Side-chain changes in an antibody Fv directed at ribosomal protein uL29

The binder covered a largely helical surface of the large ribosomal subunit protein uL29, where leucines lie among glutamates and arginines, and reached the target's N-terminus and nearby loops. All structures and binding effects described here were computed, and none was observed experimentally.

Target sequence: MKRTDLRELRELSLAALEQRAKETKEELFNLRFSLRTGHLSDFSRVKIVRRTYAQIQTAISEKRLAEARHGAA

Starting Fv: VH: EVQLVESGGGLVQPGGSLRLSCAASGFDIRDERISWVRQAPGKGLEWVASILDEFGTIDYADSVKGRFTISADTSKNTAYLQMNSLRAEDTAVYYCARVDYFPKYFDLWGQGTLVTVSS VL: DIQMTQSPSSLSASVGDRVTITCRASQDISILLAWYQQKPGKAPKLLIYSASKLESGVPSRFSGSGSGTDFTLTISSLQPEDFATYYCQQTLTTPFTFGQGTKVEIK

The predicted pose of the binder on its target:
Amino acid sequence: MKRTDLRELRELSLAALEQRAKETKEELFNLRFSLRTGHLSDFSRVKIVRRTYAQIQTAISEKRLAEARHGAA
Amino acid sequence: EVQLVESGGGLVQPGGSLRLSCAASGFDIRDERISWVRQAPGKGLEWVASILDEFGTIDYADSVKGRFTISADTSKNTAYLQMNSLRAEDTAVYYCARVDYFPKYFDLWGQGTLVTVSS
Amino acid sequence: DIQMTQSPSSLSASVGDRVTITCRASQDISILLAWYQQKPGKAPKLLIYSASKLESGVPSRFSGSGSGTDFTLTISSLQPEDFATYYCQQTLTTPFTFGQGTKVEIK
């Protein structure tokens, strides 16, 4: 499973990033549930998915900030 | 070597069932996503189904919902497509493909297996 | 569902020609588009991902461009081995729909 690159995320539109954020959040929820119930013993996948979600949120914040600057101008 | 090999295709009558296998080598299917894509003779590619994660996200094309079931056996490193209530329009070469985690392009394809649904 | 429409459905071209194939999405898919090549009797092969990024091992005469709804695959100088059918695919959301294909034939 390849790690997501923030440079690639910055190329996505805000709408595409929001779609990916929703999907990644759902995946993270399912992984945490599976970890609690003992179905998942390898926490490294949770770490990867959590990092991916954080990177998507960073890219979303950057685009919203850029949009606010253009709208104020 | 990284590869996918499909098997289980054949001739089946309408209303019948068939199970396709997709054996993975060189990577662990728990870490990657598997999809099925089919191609009717002389026609284009049609996405059929994906396992998008090991624990919950499975999706199907509307044309196969309720009839086909995608699954995986991680101990055999193999994905499956169970096809029930087969129809003539299901006749196709069935490919399995690995889907990159992000941005979800299909970077590795098997050779395909032919399913023929005919009286 | 997101519909993907390719144009043209087929074309005839000579070795050395510049070939352009277009793909249009029914809604904004950002850059989440892939291009595949399929030769008769073979599985599809990934050429371009994320609209413009060349897959490893793919000749540099292939290029992709576009974002949003309009996308282009270009072959800068057609070679005999490029005789094939080409498909675009949106990768934003399921169903991961393909275009209907563009068959490139030798004139």
């Amino acid at each position: 499973m390849k790690r997501t690159d923030l440079r690639e995320l910055r190329e996505l539109s805000l709408a595409a990033l929001e779609q990916r954020a929703k999907e990644t959040k759902e995946e993270l929820f399912n992984l945490r549930f599976s970890l609690r119930t003992g179905h998942l013993s390898d926490f490294s996948r949770v770490k990867i998915v959590r990092r991916t979600y954080a990177q998507i949120q960073t890219a979303i914040s950057e685009k919203r900030l850029a949009e606010a600057r253009h709208g104020a101008a | 070597e990284v590869q996918l090999v499909e098997s289980g295709g054949g001739l089946v009558q309408p209303g019948g069932s068939l199970r396709l296998s997709c054996a993975a080598s060189g990577f662990d299917i728990r870490d990657e996503r598997i999809s099925w894509v089919r191609q009717a003779p002389g026609k284009g590619l049609e996405w059929v189904a994906s396992i998008l994660d090991e624990f919950g996200t499975i999706d199907y094309a509307d044309s196969v919902k309720g009839r086909f079931t995608i699954s995986a056996d991680t101990s055999k490193n193999t994905a499956y497509l169970q096809m029930n209530s087969l129809r003539a329009e299901d006749t196709a070469v069935y490919y399995c493909a690995r889907v990159d985690y992000f941005p979800k392009y299909f970077d590795l394809w098997g050779q395909g297996t032919l399913v023929t649904v005919s009286s | 569902d997101i519909q993907m429409t390719q144009s043209p459905s087929s074309l005839s071209a000579s070795v050395g020609d510049r070939v352009t194939i277009t793909c249009r999405a029914s809604q904004d898919i950002s850059i989440l588009l892939a291009w595949y090549q399929q030769k008769p009797g073979k599985a599809p092969k990934l050429l371009i991902y994320s609209a413009s990024k060349l897959e490893s091992g793919v000749p540099s005469r292939f290029s992709g461009s576009g974002s949003g709804t309009d996308f282009t695959l270009t072959i800068s100088s057609l070679q005999p081995e490029d005789f094939a059918t080409y498909y675009c695919q949106q990768t934003l959301t399921t169903p991961f729909t393909f275009g209907q294909g563009t068959k490139v034939e030798i004139k």

Binder residues carry the prefix H: (heavy chain) or L: (light chain), and unprefixed residues belong to the target. Numbering is sequential along each chain and follows no antibody scheme. Each variant was made from and compared with the parent, the best design up to that point.

(1) Changing H:Thr57 to Ala in CDR-H2 left predicted binding about the same, and the parent was kept. The threonine had only grazed Asn30, and alanine made no lasting contact, so there was probably little to lose.

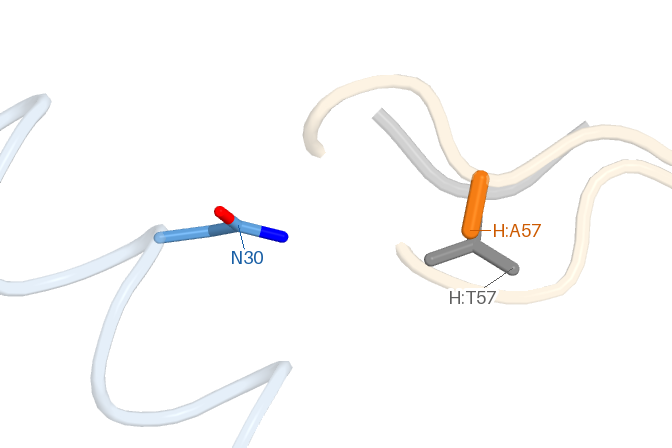
H:Thr57 to Ala near Asn30, with the old side chain in gray, the new one in orange and target residues in blue. Dashes in these pictures mark polar contacts in a single prediction; the text counts only contacts that most of the models share.

(2) A variant combining H:Phe55 to Ile, L:Ile31 to Val and L:Leu92 to Val was a far poorer predicted binder and was dropped. In the parent, H:Phe55 had rested against His39, L:Ile31 against Glu11 and Leu12, and L:Leu92 against Ala16 and Gln19. The variant could not be placed reliably on the target. Shrinking three nonpolar side chains at once may have removed too much packing.

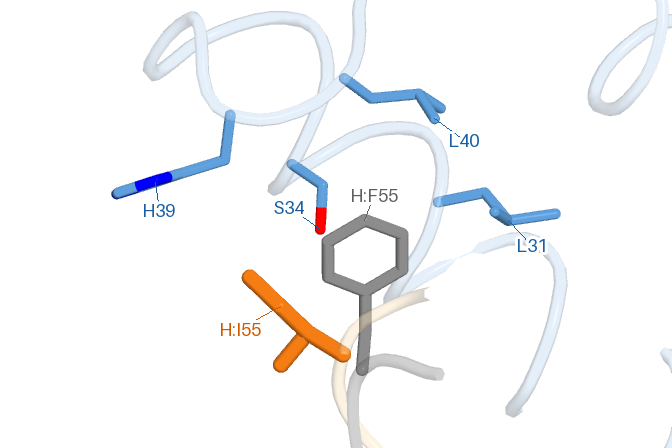
H:Phe55 to Ile, with Leu31, Ser34, His39 and Leu40.

(3) Together, H:Tyr101 to His, L:Leu92 to Arg and L:Thr93 to Asp were computed to be strongly unfavorable and were not retained. H:Tyr101 in CDR-H3 had lain against Met1 and Glu27 and hydrogen-bonded to the latter, while both CDR-L3 residues had been near Gln19. No dependable model of the complex emerged. Histidine's shorter reach, or new charges where leucine had covered the helix, could have been responsible.

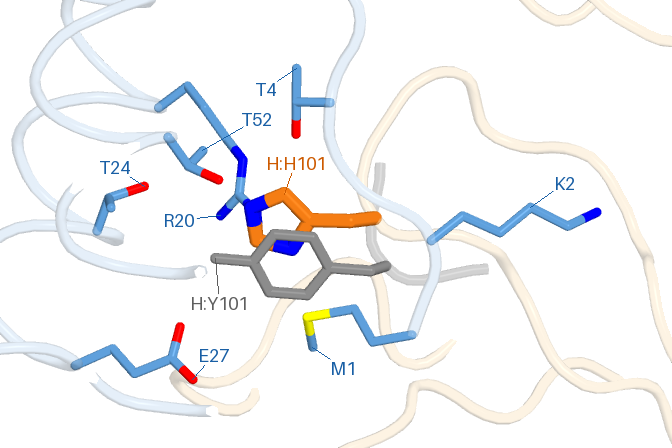
H:Tyr101 to His, with nearby residues including Met1, Glu27 and Thr52.

(4) The changes H:Arg33 to Trp, H:Tyr105 to His and L:Thr93 to Asn were computed to be neutral overall, so the parent stood. The salt bridge from H:Arg33 to Glu27 disappeared, and neither residue at H:105 engaged the target steadily. New packing of L:Asn93 against Gln19 and of H:Leu52 against Arg45 may have offset the loss.

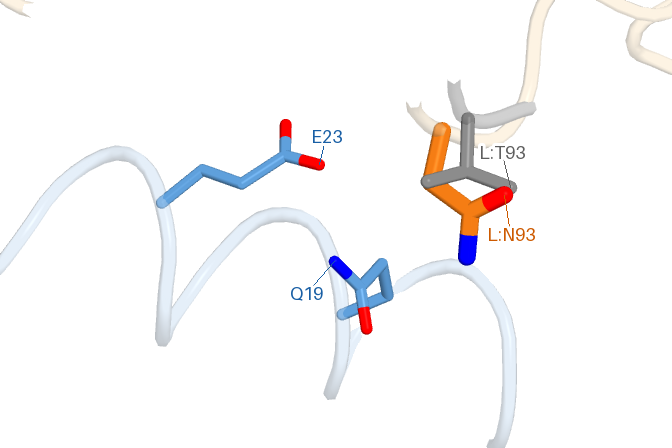
L:Thr93 to Asn beside Gln19 and Glu23.

(5) Changing H:Phe102 to Leu in CDR-H3 gave a better predicted binder, which became the parent. The ring had contacted Thr4, Leu9, Leu12 and Arg20, whereas leucine sat against Thr4 and Thr52. Arg20 now hydrogen-bonded to the backbone of H:Leu102 in place of that of H:Pro103. The smaller, branched side chain may have let the loop settle more comfortably while keeping the site nonpolar.

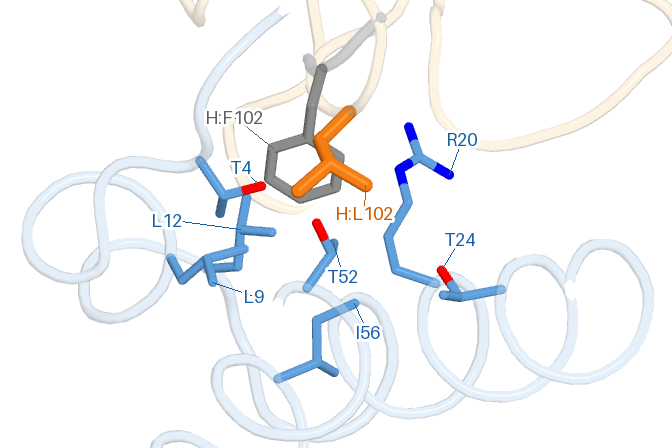
H:Phe102 to Leu among Thr4, Leu9, Leu12, Arg20 and Thr52.

(6) With H:Asp31 to Lys, L:Ser30 to Asp and L:Ile31 to Arg, the Fv was a much poorer predicted binder and was set aside. In the parent, H:Asp31 had touched Met1 and formed a salt bridge with Arg45, despite lying near the like-charged Asp42. L:Ser30 had hydrogen-bonded to the Ser13 backbone, and L:Ile31 had covered Glu11 and Leu12. The variant's binding mode was uncertain, but a positive charge facing Arg45 and charged groups beside Leu12 were plausible liabilities.

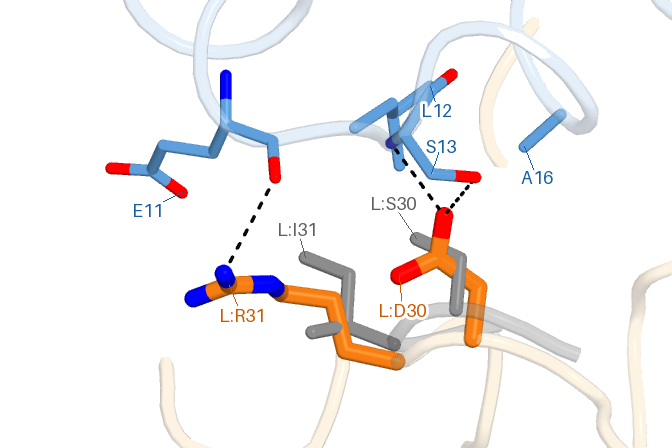
L:Ser30 to Asp and L:Ile31 to Arg, with Glu11, Leu12, Ser13 and Ala16.

(7) The single change H:Asp31 to Glu in CDR-H1 made little difference to predicted binding and was not adopted. Glutamate only brushed Met1 and Arg45. The salt bridge was gone, but so was the close approach to Asp42, and the two effects may have cancelled.

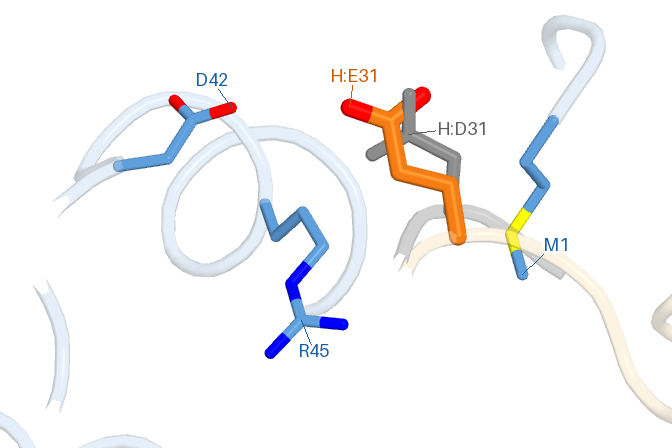
H:Asp31 to Glu near Met1, Asp42 and Arg45.

(8) Combining H:Asp31 to Leu, H:Arg98 to Glu and L:Leu32 to Val was computed to be highly unfavorable, and the parent remained. Leucine could not replace the ion pair with Arg45, and valine offered less reach toward Leu12, which L:Leu32 had contacted. H:Arg98 had made no stable target contact, so any effect of reversing its charge may have been indirect, through the shape of CDR-H3. No trustworthy structure was obtained to check these explanations.

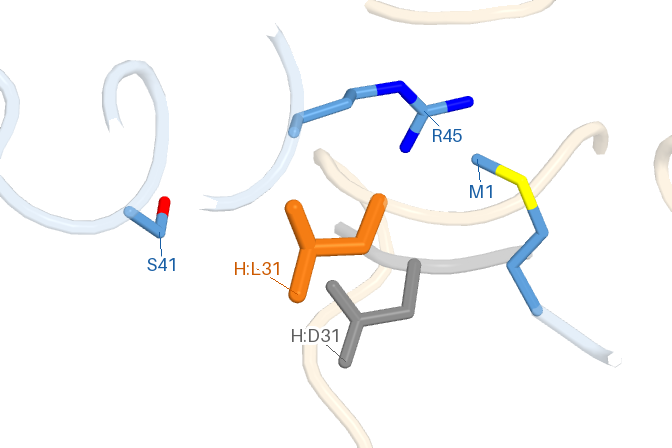
H:Asp31 to Leu, with Met1, Ser41 and Arg45.

(9) The variant carrying H:Leu52 to His and H:Pro103 to Phe was a better predicted binder, and both changes were carried forward. Proline had scarcely reached Arg20, whereas phenylalanine lay against Glu8 and Leu12. Neither residue at H:52 held a steady contact, but the neighboring CDR-H2 contacts shifted: H:Glu54 met Arg45, and H:Phe55 left Ser34 for Glu27 and gained a backbone hydrogen bond to Asn30. Fuller burial of Leu12 was a likely contributor, although the two changes were not tested separately.

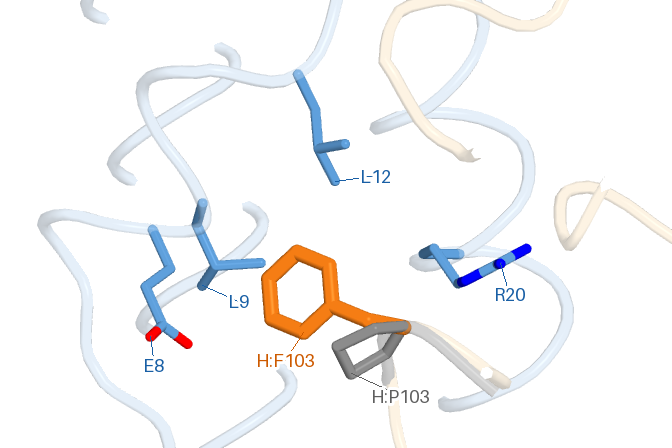
H:Pro103 to Phe, with Glu8, Leu9, Leu12 and Arg20.

(10) Pairing H:Phe55 to His with L:Leu92 to Phe was computed to be roughly neutral, leaving the parent in place. H:Phe55 had nestled among Met1, Glu27, Leu31 and Val49. Histidine instead lay against Ser34 and His39 and hydrogen-bonded to the His39 backbone. L:Phe92 preserved the leucine's contacts and added Ala15. Elsewhere, H:Asp53 paired with Arg45 as H:Glu54 lost its packing there, and H:Thr57 hydrogen-bonded to Asn30, suggesting an exchange between comparable arrangements.

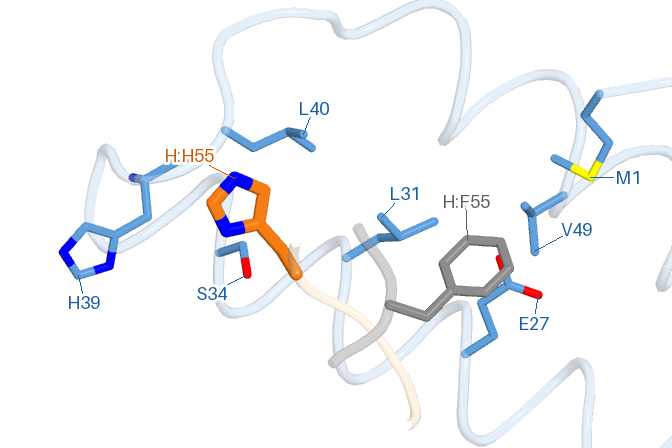
H:Phe55 to His, with residues including Met1, Glu27, Leu31, Ser34 and His39.

(11) Changing H:Phe103 to His and L:Ser30 to Leu produced a far poorer predicted binder, which was discarded. Its position on the target could not be established. Histidine is more polar than the phenylalanine that had covered Glu8 and Leu12, and leucine lacks the hydroxyl with which serine could bond to the Ser13 backbone. Either difference may have mattered.

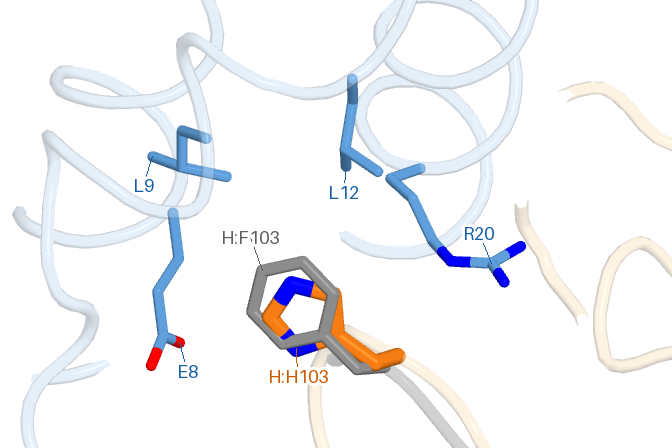
H:Phe103 to His near Glu8, Leu9, Leu12 and Arg20.

(12) The set of H:Ile58 to Thr, H:Leu102 to Phe and H:Phe103 to Asn was computed to be unfavorable and was not kept. Position H:58 had no persistent contact before or after. H:Phe102 reached Leu12 and Ile56 but lost Thr52, while H:Asn103 merely skimmed Glu8 and Arg20. Arg45 traded its contacts with H:Asp31 and H:Glu54 for a salt bridge with H:Asp53, and H:Phe55 parted from Glu27. The result was consistent with variants 5 and 9, suggesting that a ring was more useful at H:103 than at H:102.

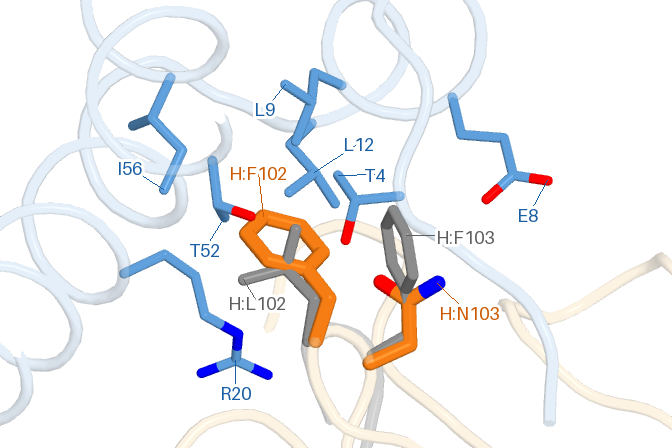
H:Leu102 to Phe and H:Phe103 to Asn, with residues including Glu8, Leu12, Arg20, Thr52 and Ile56.

(13) On its own, H:Arg33 to Tyr in CDR-H1 gave an about equal predicted binder, and the parent was retained. A hydrogen bond to Glu27 replaced the salt bridge, so a neutral donor appeared to serve as well as a positive charge.

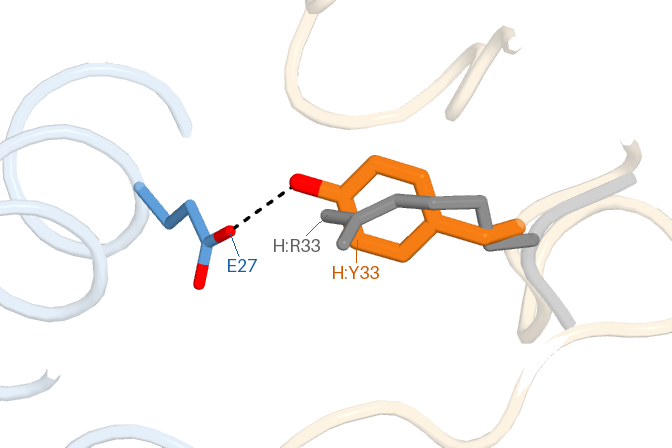
H:Arg33 to Tyr beside Glu27.

(14) Introduced together, H:Asp31 to Glu, H:Arg33 to Tyr and H:Thr57 to Ile were computed to be favorable, and this variant became the parent. H:Glu31 kept the salt bridge to Arg45 and also packed against it, H:Tyr33 again hydrogen-bonded to Glu27, and H:Tyr105 gained a hydrogen bond to Lys2. Where threonine had hardly met Glu27, H:Ile57 lay across Glu26 and Glu27, whose side chains have nonpolar stems. The first two changes had each been neutral alone, which hinted at a role for isoleucine. However, it was never isolated, H:Glu31 had been tested on an earlier parent, and the three may have cooperated.

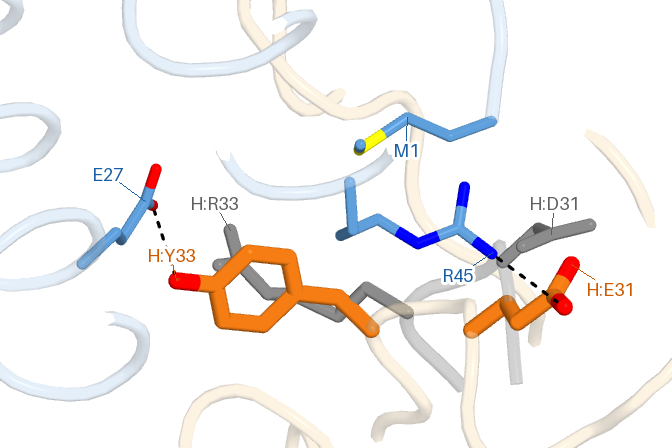
H:Asp31 to Glu and H:Arg33 to Tyr, with Met1, Glu27 and Arg45.

(15) The variant with H:Leu102 to Ala and L:Leu32 to Lys was a much poorer predicted binder and was rejected. Alanine kept the backbone hydrogen bond to Arg20 but no longer reached Thr4 or Thr52. Lysine still touched Leu12 but brought a positive charge near Arg20, as H:Lys104 now also did. The backbones of L:Thr91 and L:Leu92 lost their hydrogen bonds to Arg20, and H:Phe103 left Leu12. These losses and the repulsion probably outweighed new contacts from H:Tyr33 to Glu27 and from the H:Tyr101 backbone to Arg20.

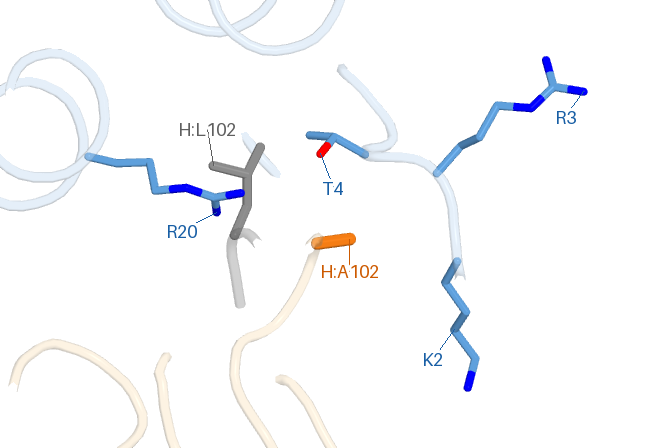
H:Leu102 to Ala near Lys2, Arg3, Thr4 and Arg20, with the parent superimposed on the variant's pose.

(16) Changing H:Asp100 to Ala in CDR-H3 was computed to be about neutral and was not carried forward. The aspartate's marginal contact with Lys2 vanished, as did the hydrogen bond from H:Tyr105 to Lys2. H:Lys104 gained a salt bridge with Glu23 but also approached the like-charged Arg20, so gains and losses may have balanced.

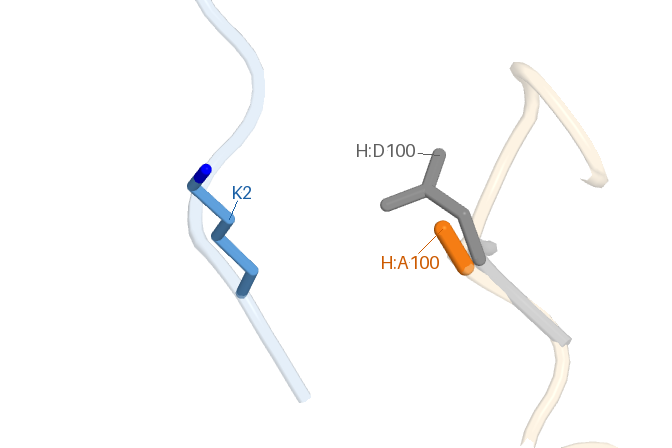
H:Asp100 to Ala beside Lys2.

The best design overall was variant 14, a far better predicted binder than the starting Fv, with a confidently modelled interface. It had acquired H:Glu31, H:Tyr33, H:His52, H:Ile57, H:Leu102 and H:Phe103, and its light chain was unchanged.

Final Fv: VH: EVQLVESGGGLVQPGGSLRLSCAASGFDIREEYISWVRQAPGKGLEWVASIHDEFGIIDYADSVKGRFTISADTSKNTAYLQMNSLRAEDTAVYYCARVDYLFKYFDLWGQGTLVTVSS VL: DIQMTQSPSSLSASVGDRVTITCRASQDISILLAWYQQKPGKAPKLLIYSASKLESGVPSRFSGSGSGTDFTLTISSLQPEDFATYYCQQTLTTPFTFGQGTKVEIK

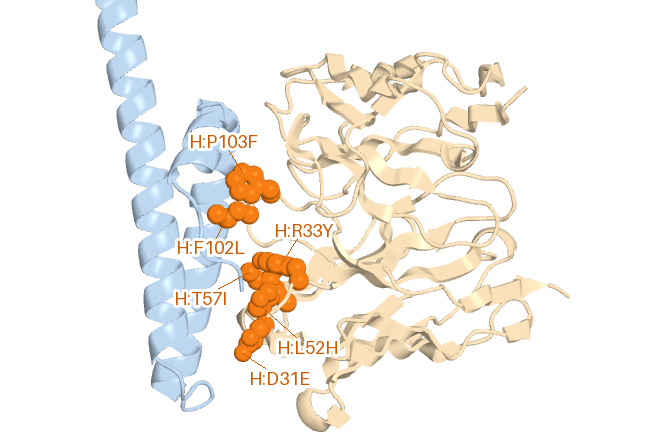
The whole final complex, with the target in pale blue, the binder in pale orange and side chains that differ from the start as orange spheres.

Taken together, the predictions favored a nonpolar CDR-H3 tip of a particular shape: leucine at H:102 against Thr4 and Thr52, and phenylalanine at H:103 over Glu8, Leu9 and Leu12, with L:Ile31 and L:Leu32 also covering Leu12. Only the gain at H:102 was isolated by a single change. Beside this patch, Arg20 was held by backbone hydrogen bonds from H:Leu102, L:Thr91 and L:Leu92, and the small, polar L:Ser30 bonded to Ser13. Around Glu27, the favored design combined tyrosine hydrogen bonds from H:33 and H:101 with nonpolar packing from H:Phe55 and H:Ile57, while acidic residues at H:31 and H:54 paired with Arg45.

Positions H:33 and H:100 tolerated the single changes tried. The predictions argued against trimming several nonpolar contacts at once, making H:103 polar, removing the acid at H:31 or adding positive charge near Arg20, although each of these cautions rested on variants with more than one change.